# Shaping a minibinder's interface with a DUF5615 protein

The target is a DUF5615 domain-containing protein from Armatimonadota, possibly one domain of it: MRVLLDNNIDHRFGRLLTGHEVVHARHLGWAELYNGDRFGAAEKAGFVVLITGDKNMRYQQNLKGRTISIITLNALFADLRGISPLVPQVLAALADLPVGAFVTITPTGEN

The starting design is an 88-residue minibinder: MTREEILQAAQEIYQRYQDIQVRLAEAYQRLDPEQRARFSAQFGEFAIAMLEAMDEYADYDDPSELVRLEKLLAELEKLAAQFEEYLQ

Here is the predicted structure of the unmutated complex.
Amino acid sequence: MRVLLDNNIDHRFGRLLTGHEVVHARHLGWAELYNGDRFGAAEKAGFVVLITGDKNMRYQQNLKGRTISIITLNALFADLRGISPLVPQVLAALADLPVGAFVTITPTGEN
Amino acid sequence: MTREEILQAAQEIYQRYQDIQVRLAEAYQRLDPEQRARFSAQFGEFAIAMLEAMDEYADYDDPSELVRLEKLLAELEKLAAQFEEYLQ
Repeated sequence: MRVLLDNNIDHRFGRLLTGHEVVHARHLGWAELYNGDRFGAAEKAGFVVLITGDKNMRYQQNLKGRTISIITLNALFADLRGISPLVPQVLAALADLPVGAFVTITPTGEN
Repeated sequence: MTREEILQAAQEIYQRYQDIQVRLAEAYQRLDPEQRARFSAQFGEFAIAMLEAMDEYADYDDPSELVRLEKLLAELEKLAAQFEEYLQ
């Protein structure tokens, strides 16, 4: 699967998603683009999913008619140590990912 | 350990990690919350250790990091085997 990591995700996180083609947004030369404009750019570049730490994206964006889906990492801390335990859930979501969907991943076993 | 032995061990650890990712891709969502939490926590420890040991810090000469990675990976493999048995 061709996966785009948002700028708010530590780029090393992509190394943990083996079996997928993972690109971090900073490598695309359009990291400063508006969030809305980058969905079209991501789709044109062949990305099928954006992984982001931006919890507000599902409230600010509409994926109707889009081919790209959004996975939000709802971790208490968005650093690598906080999000690395989420990889099993991310891999499970990637294996059965609906088109144009919002998926929120929350840490298991917290609380 | 020679440098060549360390590099080969690291490659084997990475291959075993890839095998675990394949085994989990379909099964993780069928596990109960306690099993998911145990696996996710152990995975997080291994993932950080792996990233610190392999590329960003570039110290392939330190076999103590490989011993730690091997131990953490073996625990993950044990959990994965338990999960596969549970789901059958």

The site includes a target helix bearing R12, R15 and L16, and the loop residues T18 and G19. It extends over a helical stretch from L80 to A92 and reaches another loop at T108. Binder helix 1 runs past target T18, P88 and A92, while helix 2 spans the site from target T108 to R15.

All structures here are predictions, and every change in binding is a computational model's judgment of them, not a measurement. Each variant is built on and compared with the current lead, initially the starting design.

## Where helix 2 crosses target L16

L51E is predicted to weaken binding to the target greatly. Binder L51, on helix 2, nestles among target L16, L80, R12 and R15, whereas the glutamate variant has no reliable bound structure. The arginines might seem to invite an acid, but burying a charge beside leucines probably costs more than they repay. L51 stays.

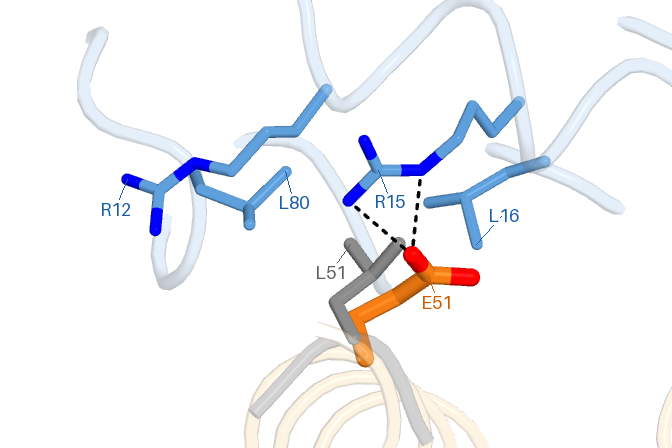
L51E beside target R12, R15, L16 and L80, with the old side chain in gray, the new one in orange and target residues in blue. Only one of the repeated predictions is pictured each time, with dashes for its possible hydrogen bonds; the text goes by what most predictions agree on, which may be fewer bonds.

Carrying A47V, the binder is severely impaired in modelled binding relative to the current lead. Binder A47 lies against target L16, a helical turn from position 51, and with valine the complex cannot be placed with confidence. A likely reading is that alanine's methyl group already fills the space, so a branched side chain pushes the surfaces apart. Alanine is kept.

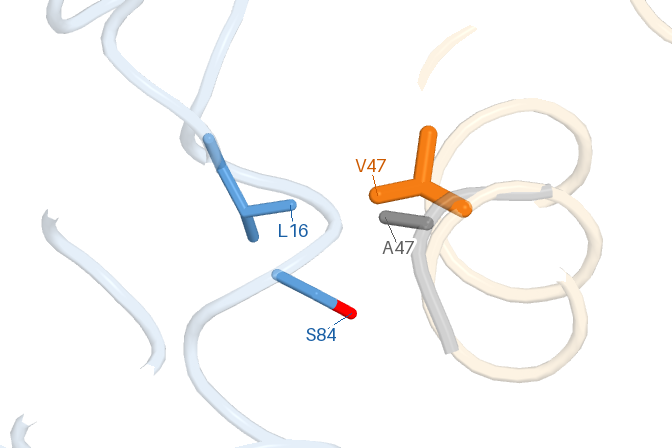
A47V with target L16 and S84.

Following E45K and A47V together, predicted affinity falls far below that of the current lead. Binder E45, also on helix 2, has no lasting contact with the target, while A47 touches target L16. The variant's binding position is again uncertain. Valine alone suffices for such a loss, so this shows only that the charge reversal does not rescue it. Neither substitution is adopted.

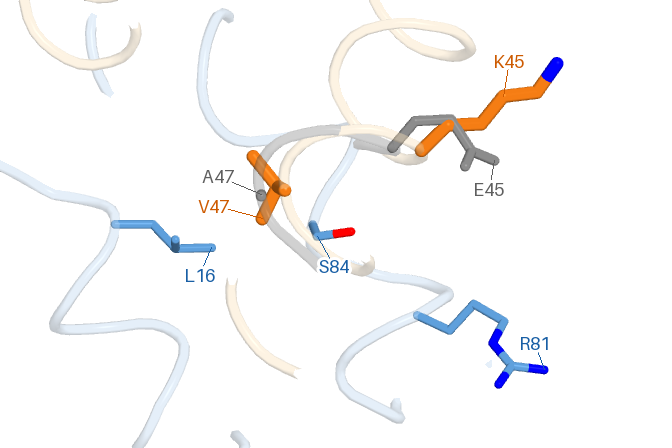
E45K and A47V with target L16, R81 and S84.

## Target P88 and the loops

The binder with Y28F and R36Q is expected to bind more avidly than the current lead. On helix 1, F28 rests on target P88 and Q89 as the tyrosine does, suggesting that the ring provides this contact without the hydroxyl. On helix 2, R36 only grazes target T108, whereas the shorter, neutral Q36 settles against it. Either substitution could supply the gain, and both are carried forward.

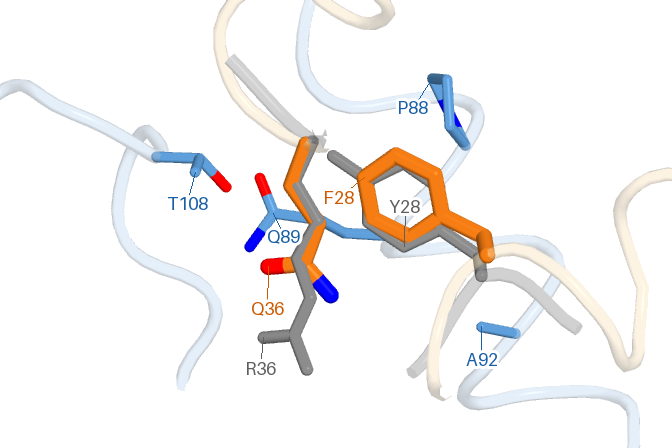
Y28F and R36Q with target P88, Q89, A92 and T108.

Q21N registers as a predicted affinity gain. Binder Q21, on helix 1, hydrogen-bonds to the side chain and backbone of target T18. Asparagine keeps the side-chain bond and the packing against target L91, but takes target L16 as its backbone partner. Binder A37 also gains a backbone hydrogen bond to target T108. An amide shorter by one methylene may let the binder seat itself better, and N21 joins the lead.

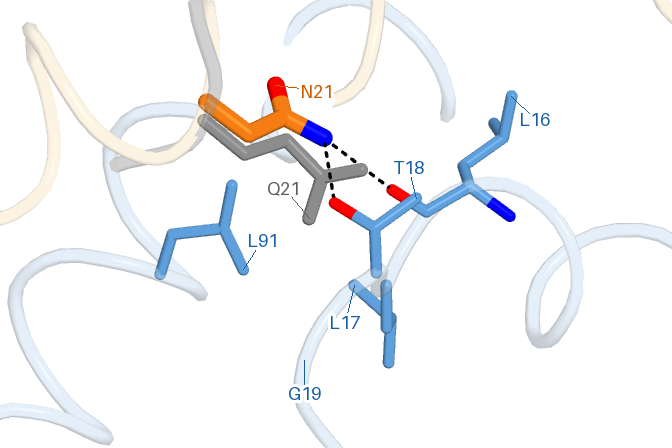
Q21N with target L16, T18, G19 and L91.

## Along the face of helix 2

D55V sharply weakens computed binding. Binder D55 forms a salt bridge with target R15, while valine finds no steady partner. The interface also rearranges: binder E45 pairs with target R81, among other new contacts, but binder F39, S40 and L51 lose their packing against target P88, P85 and R12, respectively. The salt bridge therefore seems to help hold the helix in register. D55 remains.

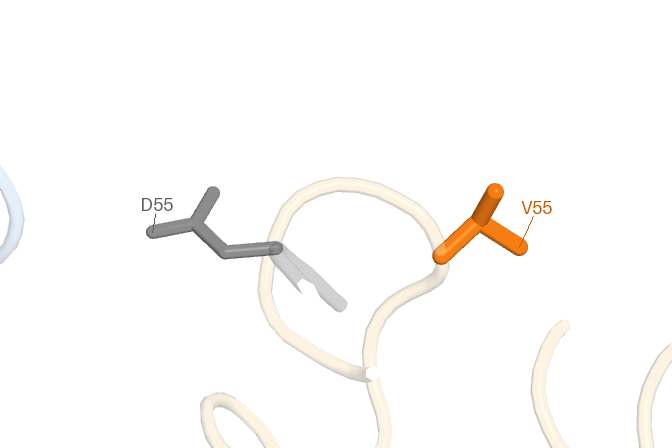
D55V, with the old binder laid onto the new pose and no target residue near enough to draw.

With S40L, the binder is heavily impaired in predicted binding. Binder S40 touches target P85 and hydrogen-bonds to its backbone, and the leucine variant yields no trustworthy complex. Leucine lacks the hydroxyl and adds bulk, either of which could matter this close to the target's main chain. The lead keeps serine.

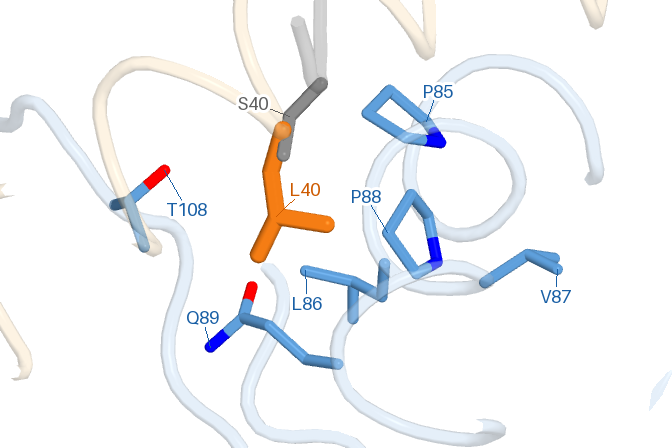
S40L laid onto the earlier design's pose, with target P85, V87, P88 and T108.

Modelled affinity increases over the current lead following F43Y. At binder position 43, both rings lie against target V87 and P88, so the contacts do not explain the gain. Y43 is carried forward.

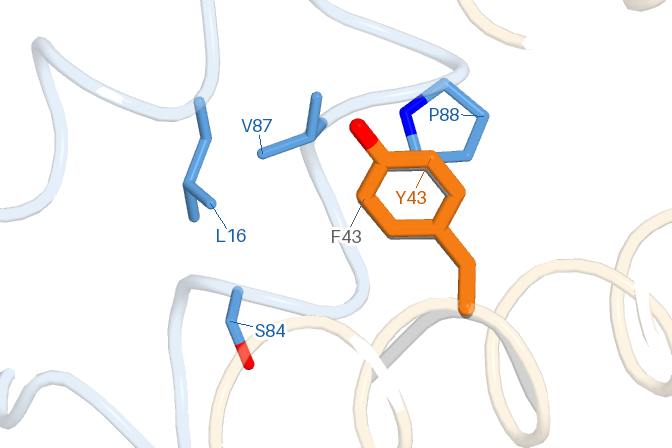
F43Y with target L16, S84, V87 and P88.

## Both helices around target L16

The binder with N21V and I48W is expected to bind far less avidly than the current lead. Valine cannot reproduce the hydrogen bonds from binder N21 to target L16 and T18. Tryptophan may crowd target L80, R81 and S84, where I48 of helix 2 sits. No dependable pose emerges, the effects cannot be separated, and both substitutions are dropped.

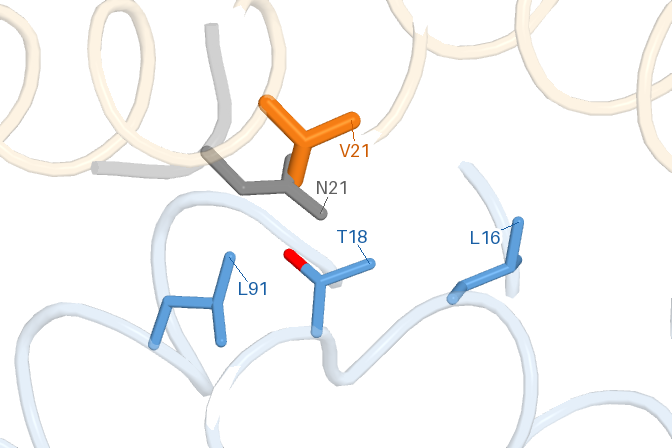
N21V with target L16, T18 and L91.

N21Y with D55E registers as a large predicted affinity loss. A bulky ring replaces the binder's compact amide beside target L16 and T18. Glutamate preserves the charge of binder D55, which in this lead pairs with target R12 and R15, but extends its reach. The bound arrangement becomes uncertain, and the pair does not reveal whether glutamate alone would be tolerated. The lead is unchanged.

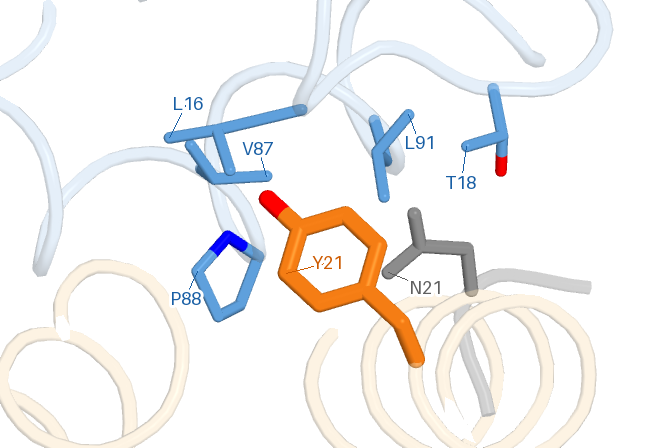
N21Y laid onto the earlier design's pose, with target L16, T18, V87, P88 and L91.

L51P drastically weakens predicted binding. The leucine's fit among target R12, R15, L16 and L80 gives way to a complex that cannot be reliably modelled. Proline lacks a backbone amide hydrogen and may distort helix 2. Like glutamate, it also removes the leucine's nonpolar reach, a plausible cause common to both losses. L51 is retained.

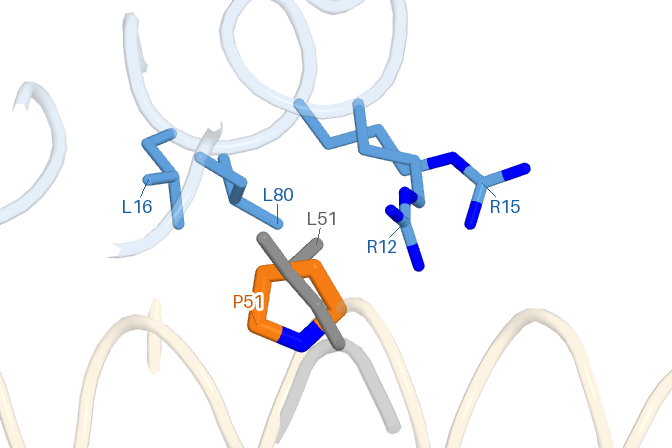
L51P with target R12, R15, L16 and L80.

Carrying Y17L and N21T, the binder is greatly impaired in computed binding. Binder Y17, on helix 1, covers target L16 and T18 and hydrogen-bonds to the L16 backbone, a bond leucine's side chain cannot make. Threonine is polar but may be too short to reach the partners of binder N21. The variant has no convincing placement, either substitution could be responsible, and neither is kept.

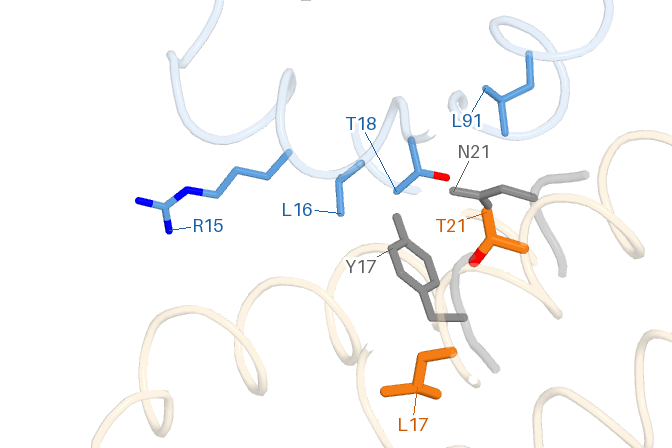
Y17L and N21T laid onto the earlier design's pose, with target R15, L16, T18 and L91.

## From target P88 to the arginines

Following F39L and M54Q, both on helix 2, predicted affinity rises above that of the current lead. Binder L39 preserves the phenylalanine's contact with target P88. Binder M54 merely brushes target R15, whereas Q54 hydrogen-bonds to it, as suits an amide facing arginine. Helix 1 adjusts too: Q18 now meets target G19 and A25 meets target L91 and A92, while Y17 releases target L16 and L24 eases off target P88. The new hydrogen bond may contribute, but neither substitution is tested alone. Both enter the lead.

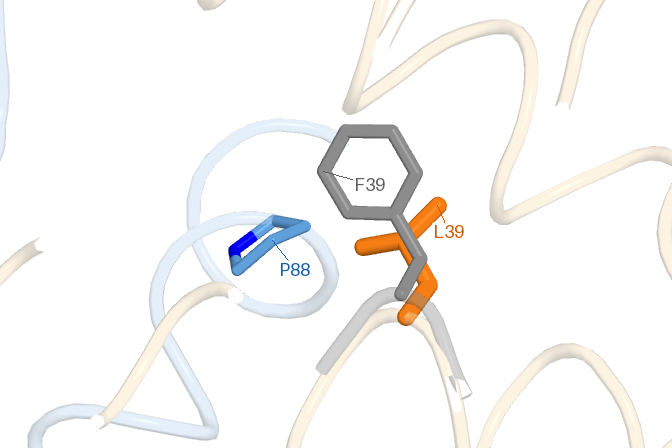
F39L with target P88.

The binder with L24Y and Y43E is expected to bind much less avidly than the current lead. Binder L24 only skims target P88, and tyrosine adds bulk there. Glutamate replaces the ring of binder Y43 with a charge against nonpolar target V87 and P88. That mismatch is a plausible cause, but paired substitutions and an unresolved pose leave the question open. Both are discarded.

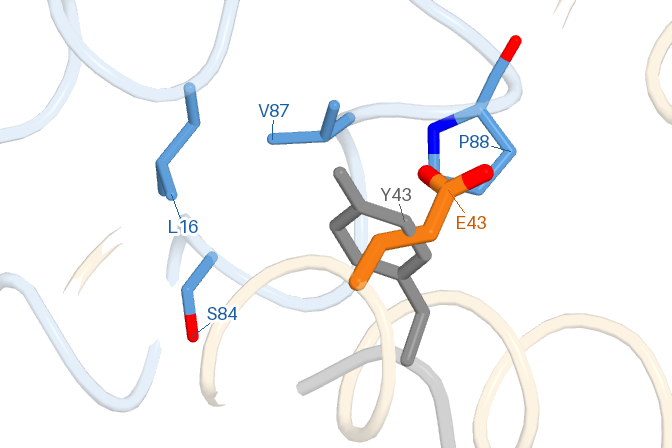
Y43E laid onto the earlier design's pose, with target L16, S84, V87 and P88.

L39E registers as a large loss in modelled affinity. Binder L39 leans on target P88, while glutamate makes no persistent contact. Binder A25 also leaves target A92, and new backbone hydrogen bonds from binder Q36 and G44 to target T108 and S84 evidently do not compensate. Since phenylalanine and leucine both engage the proline ring, this position appears to need a hydrophobic side chain. L39 stays.

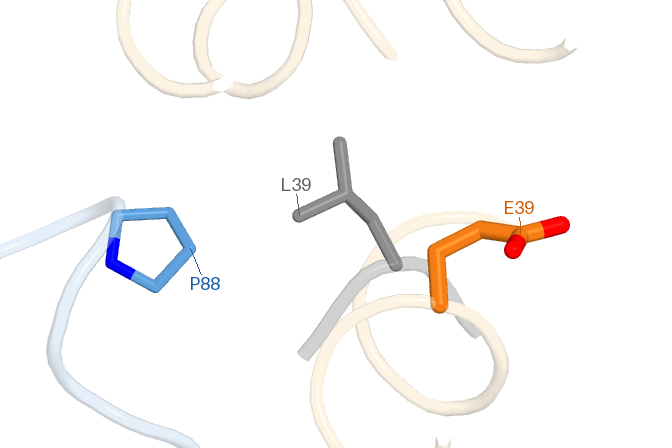
L39E with target P88.

I48V leaves predicted binding about unchanged. Binder I48 contacts target L80 and R81, while the smaller valine only grazes target S84. The packing from isoleucine's extra carbon apparently adds little. With no clear gain, the lead keeps I48.

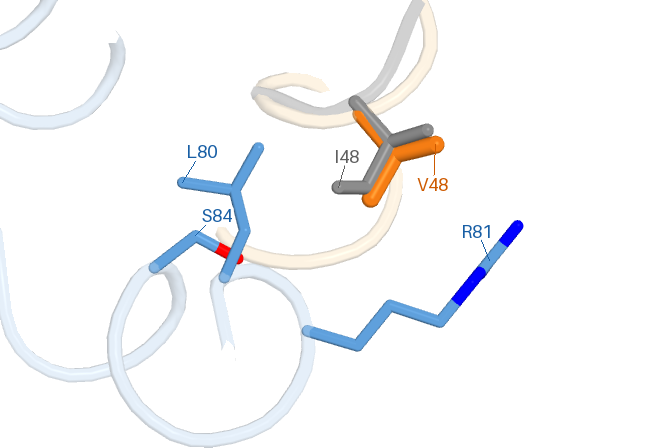
I48V with target L80, R81 and S84.

## The whole interface

The best design carries Q21N, Y28F, R36Q, F39L, F43Y and M54Q: MTREEILQAAQEIYQRYQDINVRLAEAFQRLDPEQQARLSAQYGEFAIAMLEAQDEYADYDDPSELVRLEKLLAELEKLAAQFEEYLQ

Its interface is modelled with confidence, and it is predicted to bind far better than the starting design.

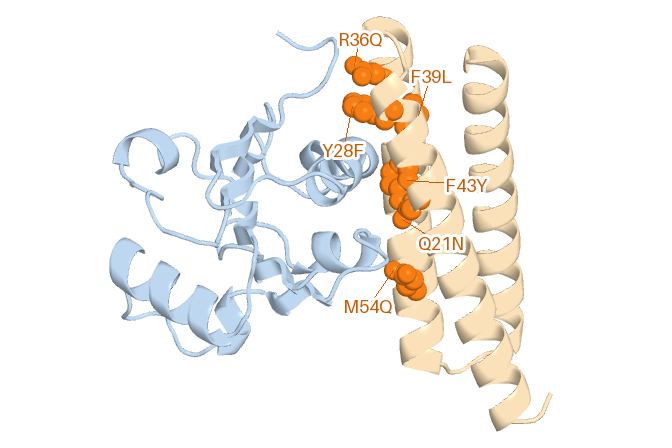
The final complex, with the target in pale blue, the binder in pale orange and side chains that differ from the start as orange spheres.

The predictions favor a closely fitted nonpolar face on binder helix 2: leucine at 51 against target L16 and L80, a small alanine at 47, tyrosine at 43 over target V87 and P88, and a hydrophobic residue at 39. Binder position 48 accepts isoleucine or valine.

Around that face, they favor short polar side chains on the binder: N21 for target T18 and the L16 backbone, S40 for the target P85 backbone, and D55 for target R15. Binder F28 with Q36, and L39 with Q54, are supported as pairs.

They argue against glutamate at binder position 39 or 51, proline at 51, added bulk at 40 or 47, and loss of the acid at 55. Replacing N21 or Y17, or introducing Y24, E43, W48 or E55, also warrants caution, though the predicted losses there come only from paired substitutions.